Client: How does a binder grip a surface where acidic and basic side chains sit close together among exposed backbone groups? That is the problem at this site on Kbp, a bacterial potassium binding protein.

The target sequence is: MSNEEGIAGGAGMEGAAGGAGKTERTYVVQSGDTLSKIAKQYYGDANKYMDIFNANKDKLSDPDKIQVGQELIIP

The starting design, a 94-residue minibinder, is: NLPATEEQKKKAEEVLKSIRQMARNLADPFEDKAAKAKTKKELKRIYNEFEREFDDRFEKKIKENGLDSPLFANELNSFKLIMGRIYDAYSKLQ

Consultant: It has to suit the target's Lys40 and Lys65 as well as Asp45, Asp62 and Asp64. The starting design does so mainly with helix 1, helped by helix 2. All structures and binding changes here are computed, and none is confirmed by measurement.

Client: What does D28E+E31K do in helix 1?

Consultant: It is predicted to bind much more weakly. Binder Asp28 hydrogen-bonds to and rests against target Ser36, while Glu31 has no lasting contact. The edited binder cannot be placed reliably, and neither edit can be singled out.

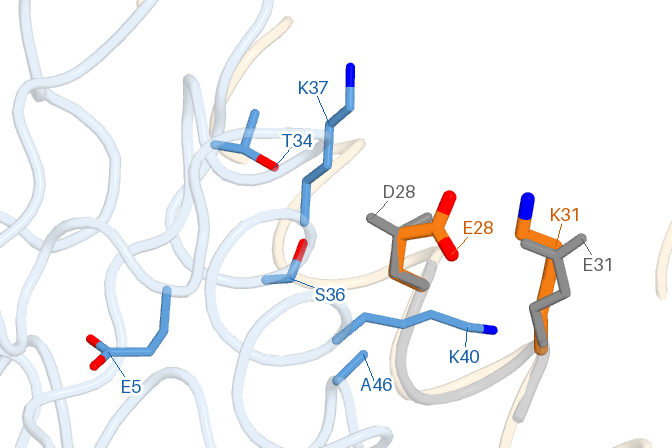
D28E+E31K near target Ser36, Lys37 and Lys40, with old side chains gray, new ones orange and target residues blue. The close-ups each come from a single predicted structure, whose polar contacts are dashed; some don't hold up in repeat predictions, and the text doesn't count them.

Client: And M22A+D32E, in the same helix?

Consultant: Much weaker binding is predicted, with no dependable pose. Binder Met22 normally lies against target Asp64, and binder Asp32 pairs with target Lys40 and hydrogen-bonds to the Ala46 backbone, close to Asp45. Shrinking one or lengthening the other could spoil the fit.

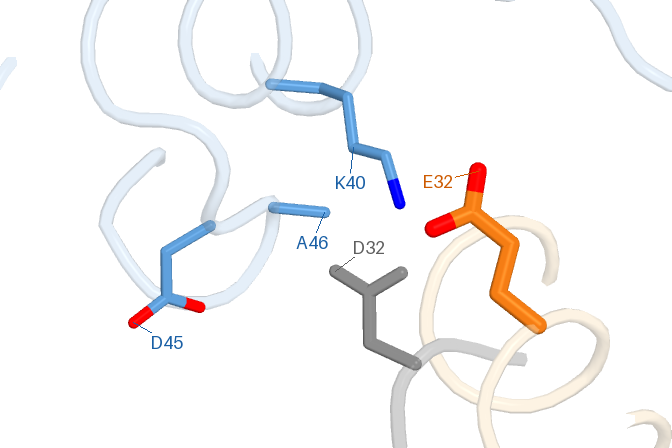
D32E laid onto the earlier pose, with target Lys40, Asp45 and Ala46.

Client: What about N25I+P29V, also in helix 1?

Consultant: This design is predicted to bind more weakly. Binder Asn25 hydrogen-bonds to target Ser36 and Asp64 and to the backbone of Leu35, Ser36 and Pro63. Ile25 merely touches Thr34, Ser36 and Tyr49, and binder Arg24 loses its backbone bond to Ser36. Val29 keeps proline's contacts with target Ala46, Asn47 and Tyr49, so the lost hydrogen bonds seem the likelier cause.

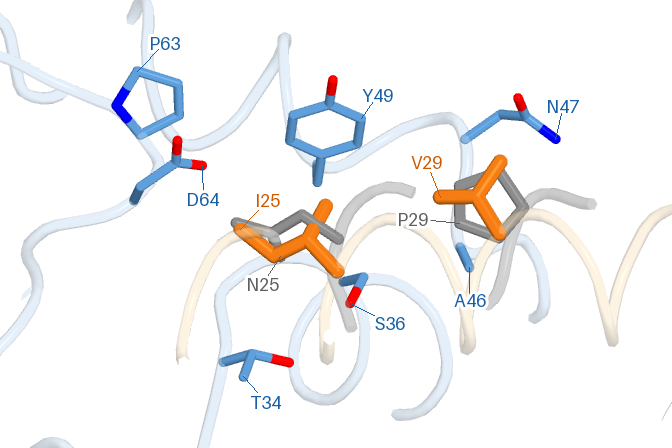
N25I+P29V among target Ser36, Ala46, Asn47, Tyr49 and Asp64.

Client: And N25I alone?

Consultant: It is predicted to bind far more weakly, and its placement is uncertain. Isoleucine's side chain can neither donate nor accept hydrogen bonds, which probably leaves the target's polar groups unsatisfied. Val29 may have softened that loss in the paired design.

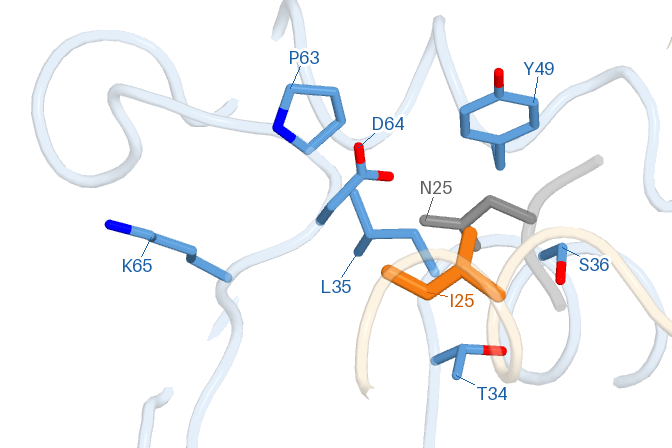
N25I laid onto the earlier pose, with target Ser36, Pro63 and Asp64.

Client: How does Q21K fare, one helical turn earlier?

Consultant: The prediction is much weaker binding, without a trustworthy pose. Binder Gln21 lies against target Thr34 and Asp64 and hydrogen-bonds to the backbone of Lys65 and Ile66. Its amide can both donate and accept, whereas lysine only donates, which may explain the loss.

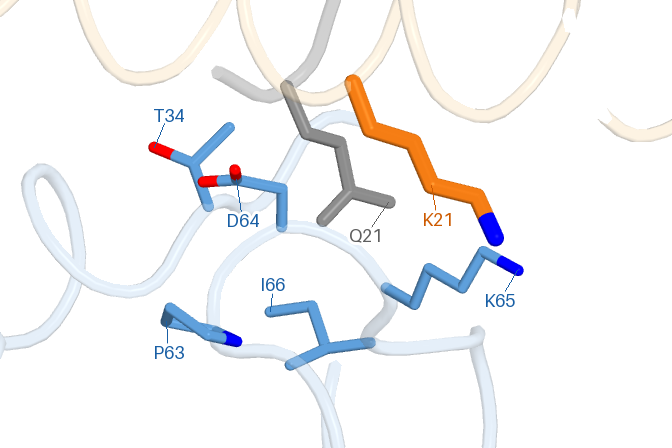
Q21K laid onto the earlier pose, with target Thr34, Lys65 and Ile66.

Client: What about I19L?

Consultant: It is predicted to bind more tightly and becomes the running best. Neither residue at this helix 1 position keeps contact with the target, so contacts do not explain it. Leucine generally suits helices better and might steady this one.

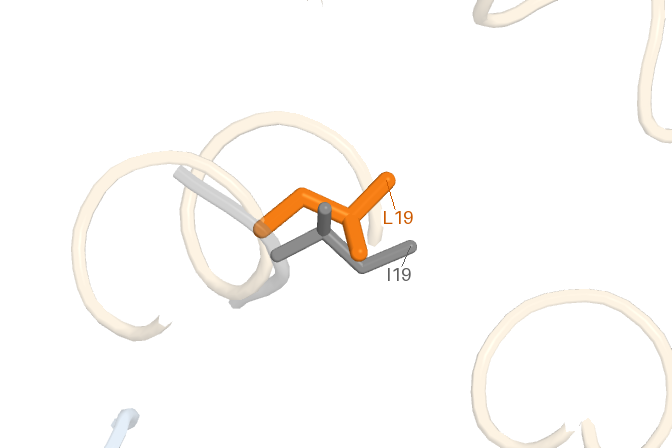
I19L, with no target residue close enough to draw.

Client: And adding K17A?

Consultant: Tighter binding is predicted, so the running best now carries both edits. Neither lysine nor alanine here holds a target contact, but farther along helix 1, the Pro29 backbone gains a hydrogen bond to target Asn47, and binder Lys33 settles against that residue. Alanine favors helices and may help indirectly.

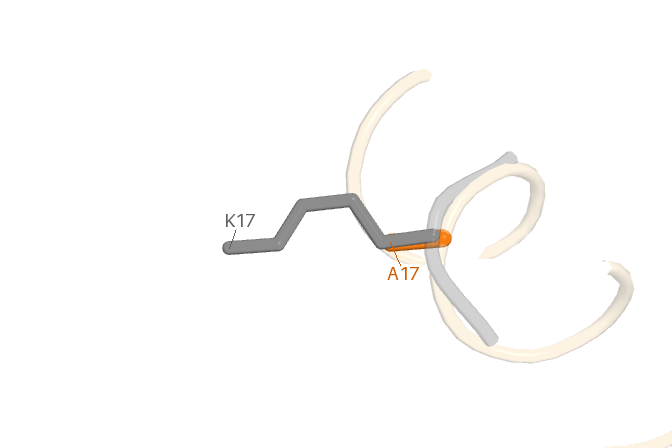
K17A, with no target residue within drawing range.

Client: What happens with K61R in helix 2?

Consultant: That design is predicted to bind much more weakly. Like lysine, Arg61 forms salt bridges with target Asp62 and Asp64. Elsewhere, though, binder Ser18 and Gln21 lose hydrogen bonds to the backbone of target Asp64 and Lys65 respectively, and Pro29 loses its bond to Asn47. The bulkier group may nudge helix 1 out of position.

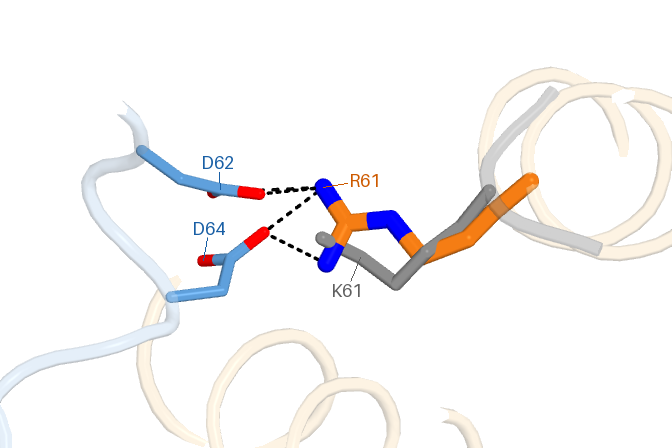
K61R beside target Asp62 and Asp64.

Client: And S18A+K33N, in helix 1?

Consultant: Together they are predicted to bind more tightly, and both join the running best. Binder Ala18 gives up serine's bond to the target Asp64 backbone but still touches Lys65. Binder Asn33 hydrogen-bonds to target Asn47, which lysine only leaned on. Pro29 loses its bond to Asn47, while Asn25 fits closer against target Ser36. The new amide bond or alanine's helix preference could help, but their shares are unknown.

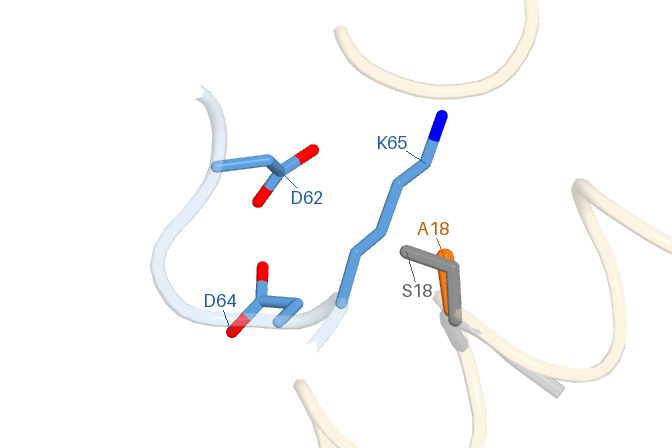
S18A near target Asp62, Asp64 and Lys65.

Client: What does D32E+K61R do?

Consultant: Predicted binding is far weaker. Binder Glu32 keeps the bond to the target Ala46 backbone, but loses the Lys40 salt bridge and presses against like-charged Asp45. Binder Arg61 keeps both salt bridges but nears the target's positive Lys65. Both longer side chains may meet repulsion.

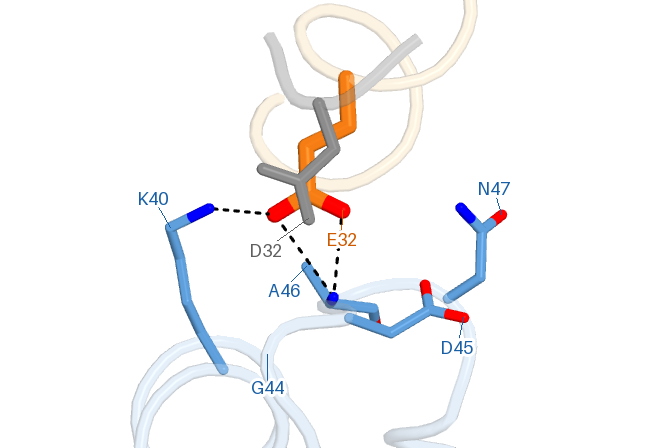
D32E with target Lys40, Asp45 and Ala46.

Client: How about R57Y in helix 2?

Consultant: It is predicted to bind much more weakly, and no reliable pose emerges. Binder Arg57 hydrogen-bonds to target Tyr49. A stiff ring may be unable to reproduce that reach, and it removes positive charge near an acidic loop.

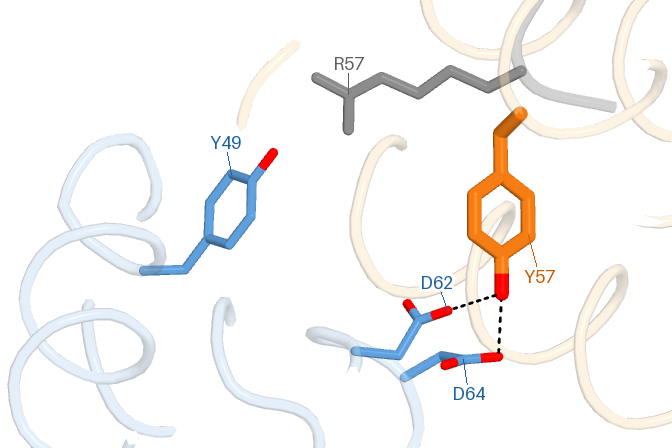
R57Y with target Tyr49, Asp62 and Asp64.

Client: And M22A+R24S in helix 1?

Consultant: Much weaker binding is expected. Binder Ala22 still touches target Asp64, Ser24 adds hydrogen bonds to target Thr34 and Ser36, and binder Asp28 gains a salt bridge with target Lys37. However, binder Lys61 loses its salt bridge and close contact with Asp64. That may outweigh the gains, though neither edit is isolated.

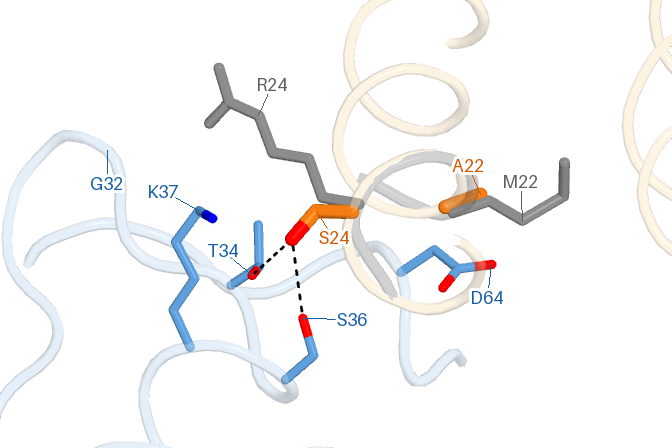
M22A+R24S near target Thr34, Ser36, Lys37 and Asp64.

Client: What does N25I do on the present running best?

Consultant: Again it is predicted to bind far more weakly, with an uncertain pose. Binder Asn25 here bonds to target Ser36, Pro63 and Asp64, and the accumulated edits apparently cannot replace that network.

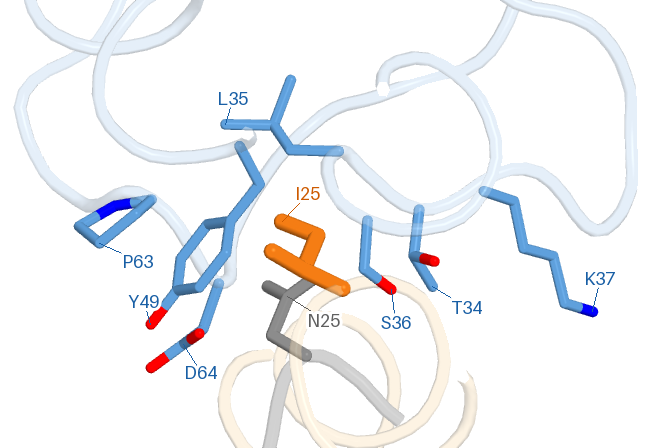
N25I laid onto the earlier pose, with target Ser36, Tyr49 and Asp64.

Client: And N25I+P70L?

Consultant: This too is predicted to bind much more weakly and cannot be placed with confidence. Binder Pro70, in helix 3, has no lasting target contact. Losing the Asn25 amide is probably explanation enough.

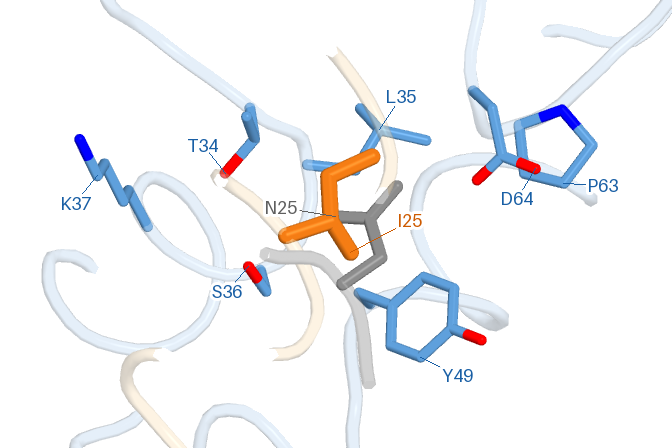
N25I laid onto the earlier pose, with target Leu35, Ser36 and Pro63.

Client: What about K80L in helix 3?

Consultant: It is predicted to bind more weakly. Neither side chain engages the target steadily, so the contacts offer no explanation.

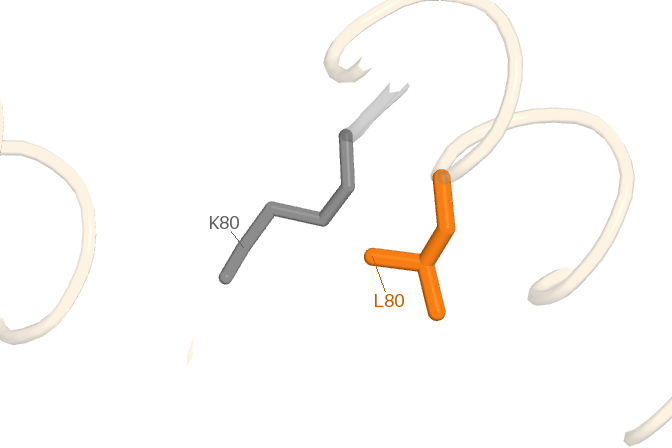
K80L with the old binder laid onto the new pose and no target residue near enough to draw.

Client: And D32E alone?

Consultant: The prediction is much weaker binding. Binder Glu32 retains the salt bridge to target Lys40 and the Ala46 backbone bond, but now presses on Asp45 and Ala46. The extra methylene probably crowds this loop and its negative charge, consistent with the earlier designs containing Glu32.

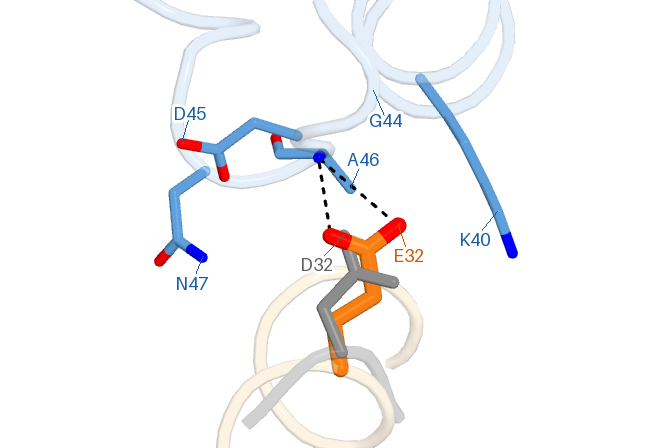
D32E among target Lys40, Gly44, Asp45 and Ala46.

Client: Which design is best overall?

Consultant: The one carrying K17A+S18A+I19L+K33N. It is predicted to bind far more tightly than the start, with a confidently modelled interface.

Its sequence is: NLPATEEQKKKAEEVLAALRQMARNLADPFEDNAAKAKTKKELKRIYNEFEREFDDRFEKKIKENGLDSPLFANELNSFKLIMGRIYDAYSKLQ

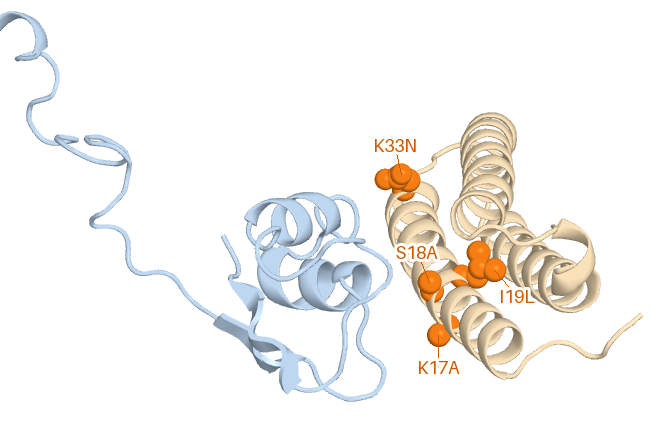
The final complex, with the target pale blue, the binder pale orange and side chains differing from the start as orange spheres.

Client: So what does this target want from a binder?

Consultant: The predictions favor precisely sized polar side chains. On the binder, that means the amides of Gln21 and Asn25 for the target's backbone, a short Asp32 for target Lys40, Lys61 for Asp62 and Asp64, and Arg57 for Tyr49. Binder Met22, Arg24, Asp28 and Pro29 complete the interface, though they are only ever changed in pairs.

Around that core, the predictions favor helix-friendly Ala17 and Leu19, plus Ala18 together with Asn33. They disfavor isoleucine at 25, lysine at 21, tyrosine at 57 and leucine at 80. They also argue against glutamate at 32 and arginine at 61, since keeping the charge does not ensure keeping the fit.